# Designing a minibinder for a ribonuclease P protein

The target, the ribonuclease P protein component from Phycisphaerae: MLFSRKARLTSKDDFARMFSEGTRKKSGPLLVYRRENELDRARLGLSVPKRVGNAVVRNLIKRRCREAFRALQHDLPGLDIMVTVRFHSPLPMESYKKLIVDGISK

The starting binder, 88 residues long: SEEEIAREYSRVLRRLVRLERRYERERSEEIREEIKRLIREGYRLLMILLGLPYNPALAEGEGSDDEDERFLEAIDIMTAYADMLADQ

The predicted pose of the binder on its target:
Amino acid sequence: MLFSRKARLTSKDDFARMFSEGTRKKSGPLLVYRRENELDRARLGLSVPKRVGNAVVRNLIKRRCREAFRALQHDLPGLDIMVTVRFHSPLPMESYKKLIVDGISK
Amino acid sequence: SEEEIAREYSRVLRRLVRLERRYERERSEEIREEIKRLIREGYRLLMILLGLPYNPALAEGEGSDDEDERFLEAIDIMTAYADMLADQ
Repeated sequence: MLFSRKARLTSKDDFARMFSEGTRKKSGPLLVYRRENELDRARLGLSVPKRVGNAVVRNLIKRRCREAFRALQHDLPGLDIMVTVRFHSPLPMESYKKLIVDGISK
Repeated sequence: SEEEIAREYSRVLRRLVRLERRYERERSEEIREEIKRLIREGYRLLMILLGLPYNPALAEGEGSDDEDERFLEAIDIMTAYADMLADQ
């Protein structure tokens, strides 16, 4: 499934602001960074390191996280969200949805 | 050049990932100190690539008692930068 270009974190400046100013929260196997943006939409950056599994496993996790974000996107304010993933067995999309919601909560 | 810095960043990250895997199996102080050195170098290169002023405090992982967790967080941040640029 194609992930909309408008929904992606795509600029060095946005990454730099997340790196230096974002807040982070561990949510199960996810490490979730968030920062308010000046847009009218949420955006997602996603990283699944090689230590998490082979390409099949990593792509499954990526797809389910993106599906979870799409399900949340209409209810989210202007947030930039970056998710990195630790080793775990792949979870259902609904679990990633709950984990992302927890990760972006204050 | 920016290309040379990006290549060095990738090389540092690959070394760091391999060394962290080894550290999980072999808990030597020498390996631990080399991981810390590589994290400092990786963050320095990252700050150059991002156009940020150098801030060594970010590489030191202040405020956490779990140094192993800080190592993994640093590696994950450096990996996230590489991954997001590849997705553009």

The site spans a target helix bearing Phe15 and Phe19 and strands bearing Leu31, Tyr33 and Met82, along with the target's positively charged Lys12, Arg24, Lys26, Arg51 and Arg86. All structures and binding outcomes here are computed, not measured.

Each candidate modifies the best design so far, called the working design. Residues belong to the binder unless marked as the target's.

## Valine, glutamine and leucine in place of Leu52, Glu73 and Ile77

Do these substitutions favour binding or disfavour it?

They are predicted to favour it, and all are kept. Loop residue Val52 adds target Ser20, while Leu77 in helix 4 adds target Phe15. Gln73 trades a salt bridge to target Arg24 for a hydrogen bond. Broader packing may explain the gain, though no substitution is tested alone.

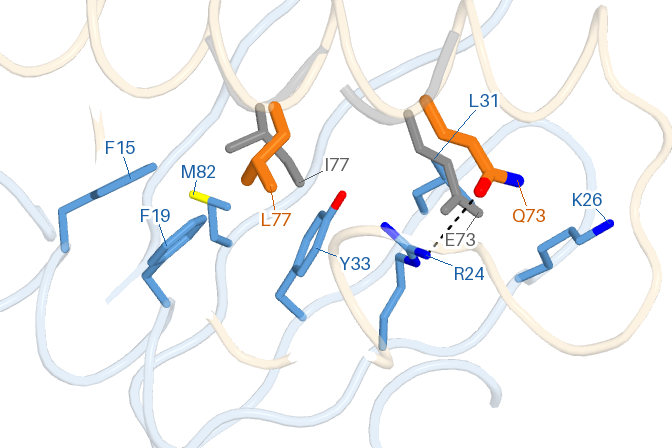
Leucine and glutamine in place of Ile77 and Glu73 near target Phe15, Phe19 and Arg24, with old side chains gray, new ones orange and target residues blue. Throughout, dashed lines are the polar contacts of just the one model drawn; the text follows the consensus of the predictions, so the two can differ.

## Tryptophan in place of Glu69

Does this candidate bind better than the working design?

No, predicted binding declines sharply. Glu69 in helix 4 forms a salt bridge with target Arg86, which bulky, neutral tryptophan cannot replace. That may be the cause, but the candidate cannot be placed reliably on the target.

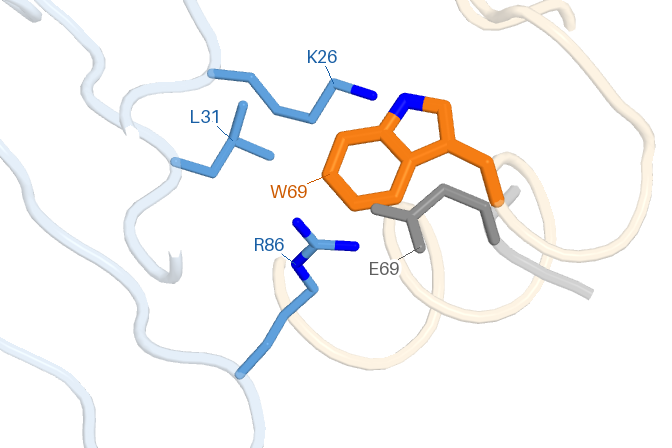
Tryptophan in place of Glu69, near target Lys26, Leu31 and Arg86.

## Isoleucine and tryptophan in place of Leu46 and Leu58

How does this pair change affinity?

It probably lowers it, by prediction. Position 46 still touches target Phe19, but Trp58 in helix 3 loses target Thr23 and a backbone hydrogen bond to target Arg24. The ring may be too large here.

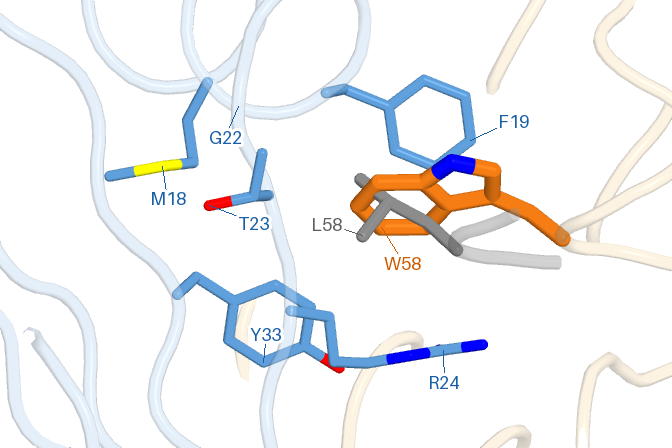
Tryptophan in place of Leu58, near target Phe19, Thr23 and Tyr33.

## Phenylalanine, glutamate and glutamine in place of Tyr54, Asp83 and Met84

Are these tolerated without loss of affinity?

No, much predicted affinity is lost. Loop position 54 lets go of target Phe19. Glu83 keeps the hydrogen bond to target Ser47, and Gln84 adds one to the target backbone, but its polar amide may suit target Phe15 less than methionine does.

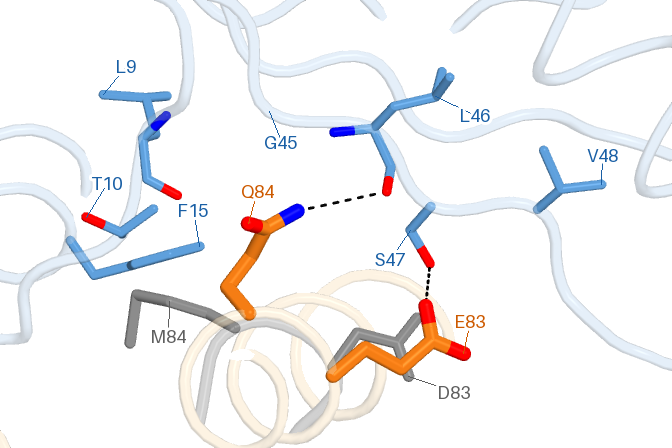
Glutamine and glutamate in place of Met84 and Asp83, near target Phe15, Leu46 and Ser47.

## Phenylalanine in place of Leu46 and Pro53, glutamine and valine in place of Glu62 and Ala80

Does this set help or hinder binding?

It greatly hinders modelled binding, leaving no dependable pose. The original residues lie against target Phe19, Lys26 and Met82. Added bulk may crowd the interface, though no single culprit emerges.

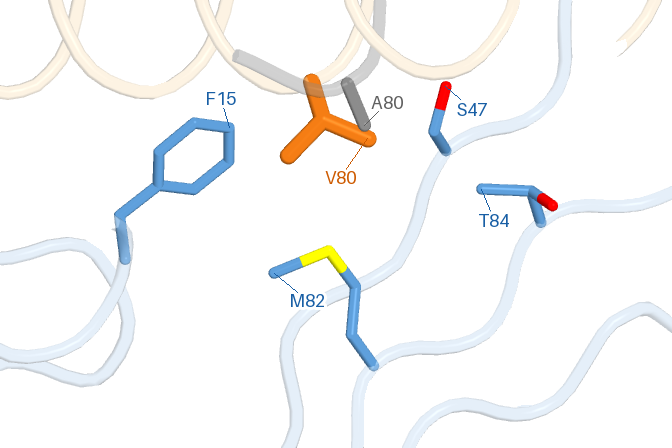
Valine in place of Ala80, near target Phe15, Met82 and Thr84.

## Aspartate and leucine in place of Tyr43 and Val52

Does binding improve over the working design?

No, predicted binding falls steeply. Tyr43 in helix 2 rests against target Phe19, whereas short, charged aspartate makes no lasting contact. Leu52 only grazes the target helix, so both positions appear to lose useful packing.

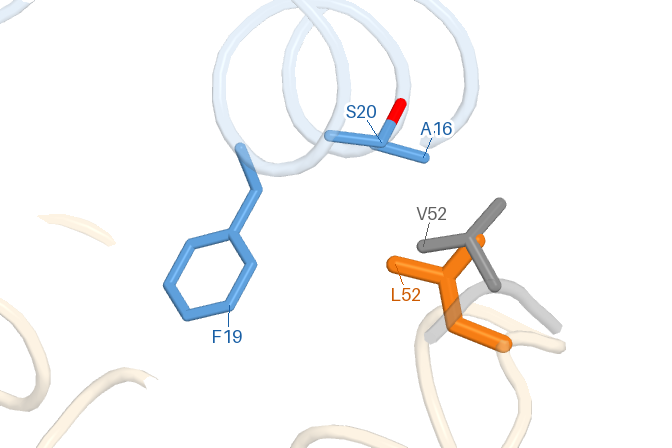
Leucine in place of Val52, near target Ala16, Phe19 and Ser20.

## Isoleucine in place of Leu58

What does this do to affinity?

It raises predicted affinity and joins the working design. Ile58 keeps leucine's contacts with target Phe19, Thr23, Arg24 and Tyr33 and adds target Gly22. Branching nearer the backbone seems to fit this surface better.

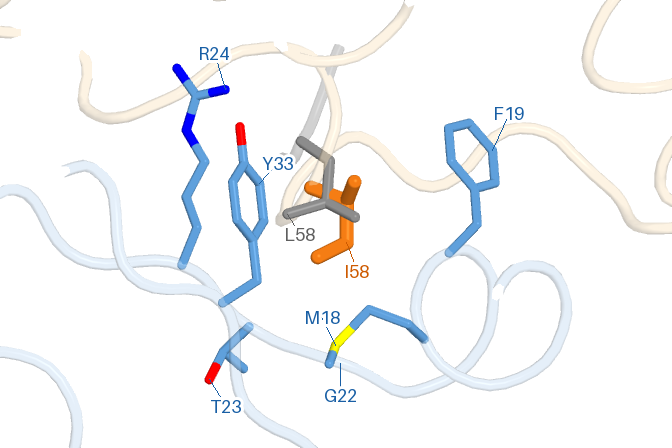
Isoleucine in place of Leu58, near target Phe19, Gly22 and Tyr33.

## Glycine in place of Met47

Is this substitution tolerated?

No, computed affinity drops heavily. Both residues only brush target Phe19, so contacts do not explain it. Flexible glycine may destabilise helix 2.

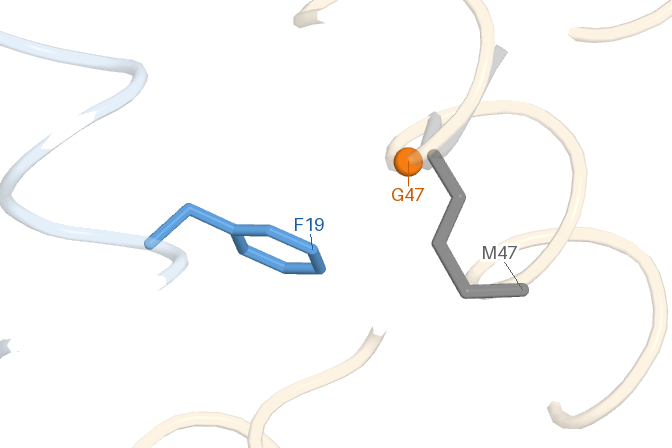
Glycine in place of Met47, near target Phe19.

## Serine, aspartate, alanine and glutamate in place of Met47, Asn55, Gln73 and Ala80

Do these favour binding or disfavour it?

They strongly disfavour predicted binding, and no reliable complex forms in the model. Asn55's hydrogen bonds to the target backbone and Gln73's to target Arg24 are at risk. Glu80 may also force a charge against the target's nonpolar Phe15 and Met82.

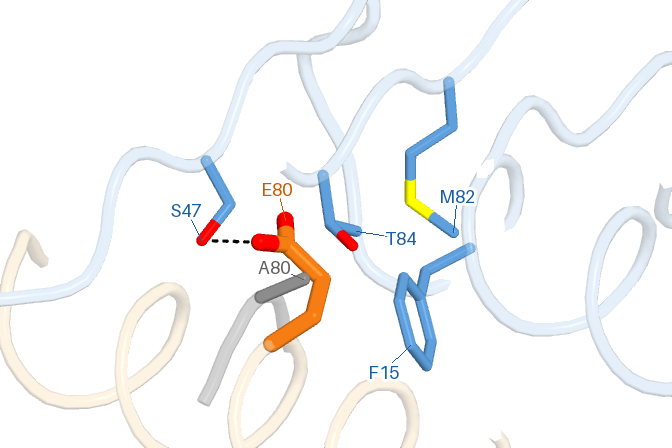
Glutamate in place of Ala80, near target Phe15, Ser47 and Met82.

## Glutamate, histidine and valine in place of Leu49, Gly61 and Ala80

Does this candidate outdo the working design?

No, its expected binding is far weaker. Glu49 gains a salt bridge to target Lys12, His61 still skims target Arg24, and Val80 packs more fully than alanine, while Asp65 loses its bridge to target Lys26. These mostly added contacts do not explain the decline.

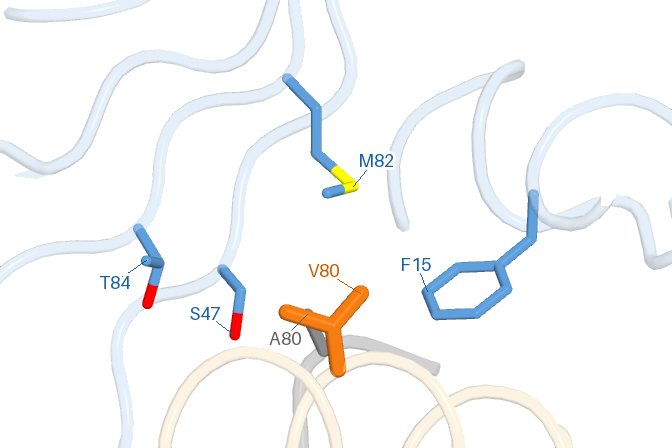
Valine in place of Ala80, near target Phe15, Met82 and Thr84.

## Aspartate and isoleucine in place of Ser28 and Leu85

How does affinity respond?

It is predicted to rise, and both are kept. Leu85 in helix 4 scarcely reaches target Lys12, whereas isoleucine nestles against target Thr10, Ser11, Lys12 and Phe15. That plausibly helps, although Asp28, without steady target contact, could contribute indirectly.

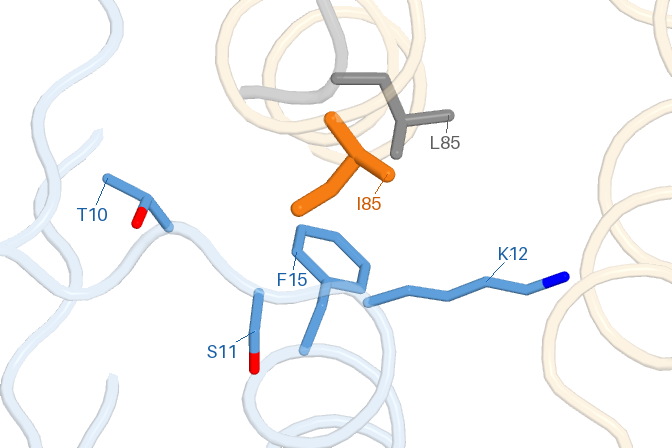
Isoleucine in place of Leu85, near target Thr10, Ser11, Lys12 and Phe15.

## Glutamine in place of Leu49

Is this tolerated without loss of affinity?

No, predicted affinity falls. This helix 2 position keeps its backbone hydrogen bond to target Lys12, while Ile85 loses target Ser11. The contacts offer little further explanation.

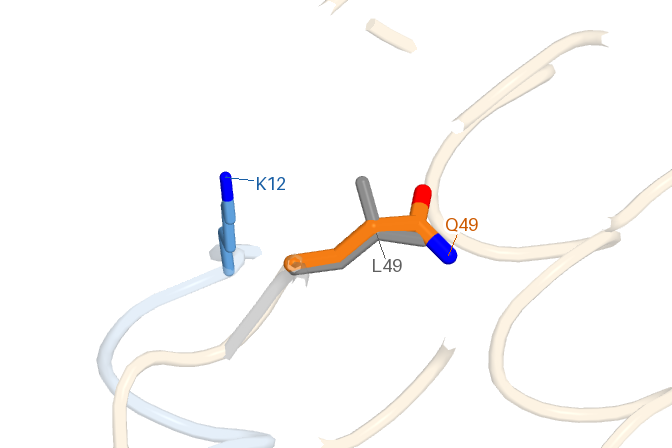
Glutamine in place of Leu49, near target Lys12.

## Glutamine and serine in place of Leu49 and Thr79

Does this pair help or hinder binding?

It greatly hinders predicted binding. Gln49 again keeps its backbone bond, while position 79 in helix 4 loses a faint contact with target Ser47. The decline exceeds that with glutamine alone, suggesting that threonine's extra methyl group matters.

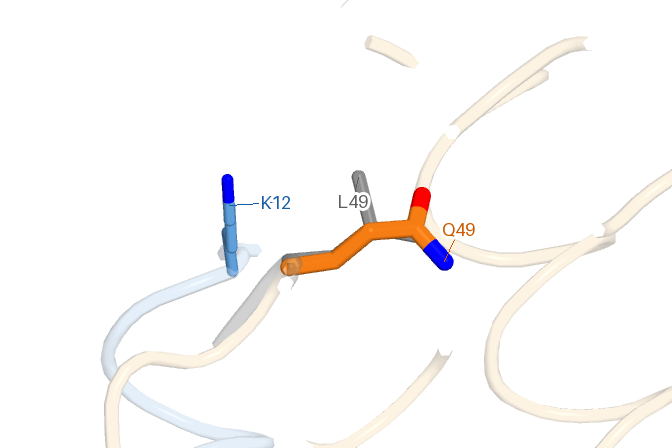
Glutamine in place of Leu49, beside target Lys12.

## Arginine in place of Asp83

Is binding better than in the working design?

No, modelled binding declines. The hydrogen bond to target Ser47 disappears, the binder shifts, and Asn55 loses its bonds to the backbone of target Phe19 and Ser20. A long, positive side chain may sit poorly beside target Lys50.

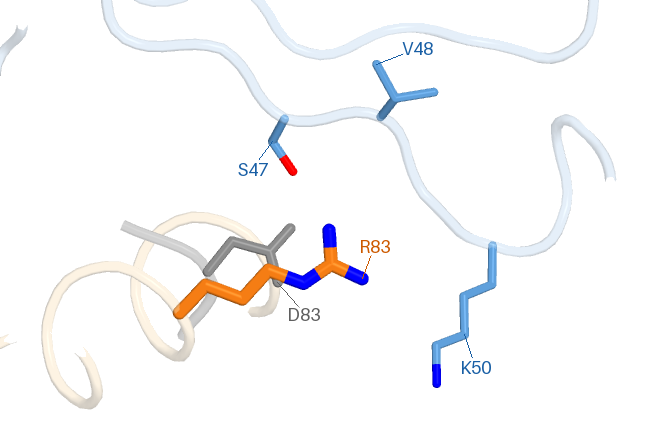
Arginine in place of Asp83, near target Ser47, Val48 and Lys50.

## Lysine, isoleucine, asparagine and glutamine in place of Arg21, Leu46, Asp76 and Leu77

How do these change affinity?

They lower predicted affinity substantially. Asn76 reduces a salt bridge with target Arg51 to a hydrogen bond, and polar Gln77 loses target Phe19. These are plausible causes, since contacts at positions 21 and 46 do not change.

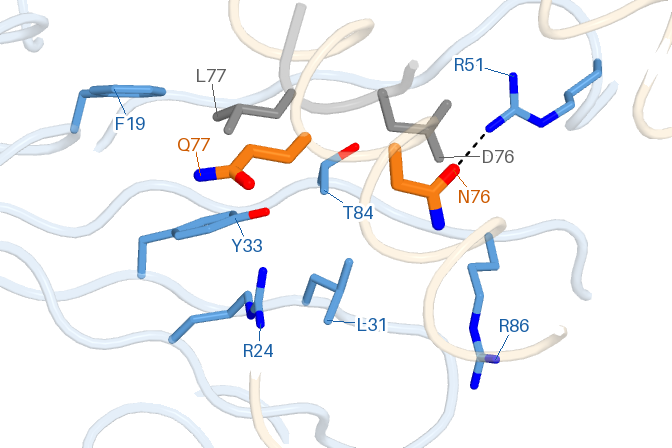
Asparagine and glutamine in place of Asp76 and Leu77, near target Phe19, Tyr33 and Arg51.

## Glutamine, valine, isoleucine and methionine in place of Leu49, Ile58, Ser64 and Ala82

Are these tolerated without loss of affinity?

Yes, predicted affinity even improves, and all are kept. Unlike serine, loop residue Ile64 lies against target Arg24 and Leu31. The smaller Val58 gives up target Thr23 and Arg24, but Ala57 picks up both. Met82 makes no lasting contact. Together these changes apparently outweigh Gln49, which is unfavourable alone.

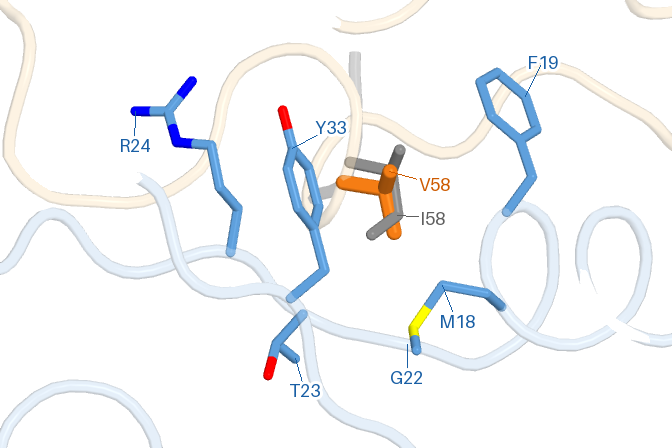
Valine in place of Ile58, near target Phe19, Gly22, Thr23 and Tyr33.

## Glycine, phenylalanine and glutamine in place of Ala80, Tyr81 and Asp87

Do these favour binding or disfavour it?

They strongly disfavour computed binding, and the pose becomes uncertain. Ala80 and Tyr81 both face target Phe15, while Asp87 has no steady partner. Glycine may loosen helix 4, or tyrosine's hydroxyl may be missed.

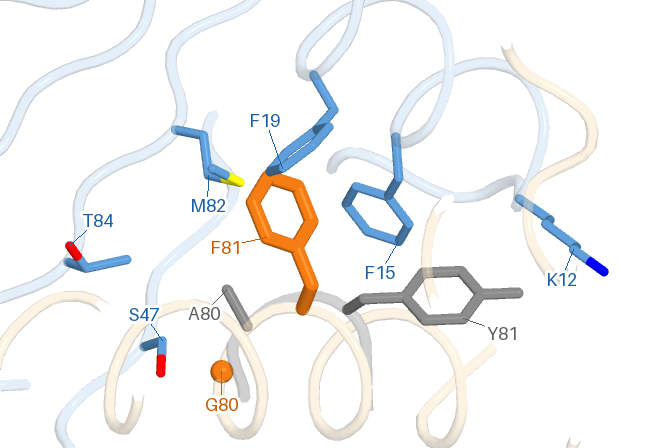
Phenylalanine and glycine in place of Tyr81 and Ala80, near target Lys12, Phe15 and Met82.

## Which design comes out best?

The best carries Asp28, Gln49, Val52, Val58, Ile64, Gln73, Leu77, Met82 and Ile85. It is predicted to bind far better than the start, with a confidently modelled interface.

Its sequence: SEEEIAREYSRVLRRLVRLERRYERERDEEIREEIKRLIREGYRLLMIQLGVPYNPAVAEGEGIDDEDERFLQAIDLMTAYMDMIADQ

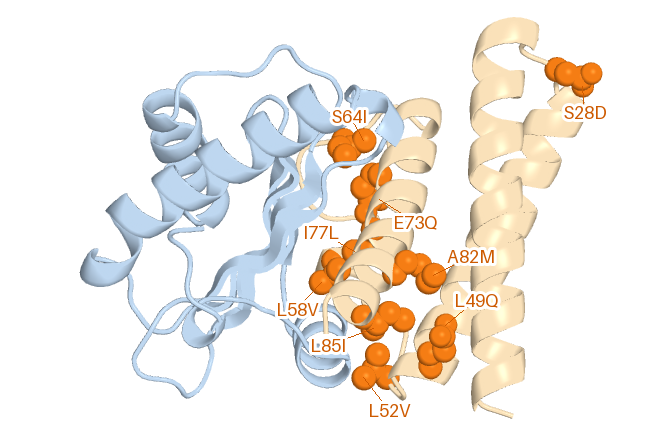
The final complex, with the target pale blue, the binder pale orange and substituted side chains as orange spheres.

## What does this target want from a binder?

The predictions favour hydrophobic cover over target Phe15 and Phe19, supplied by Tyr43, Leu46, Leu50, Val52, Leu77 and Tyr81, with isoleucine or valine at 58. Ile64 extends that cover to target Leu31.

Around this patch, they favour acidic Glu69 and Asp76 opposite target Arg86 and Arg51, and hydrogen bonds from Asn55 to the target backbone, Gln73 to target Arg24 and Asp83 to target Ser47.

They disfavour tryptophan at 69, arginine at 83 and glycine at 47. Candidates with tryptophan at 58, aspartate at 43, glutamine at 77 or any tested replacement of Ala80 also fare worse, although those substitutions always come with others.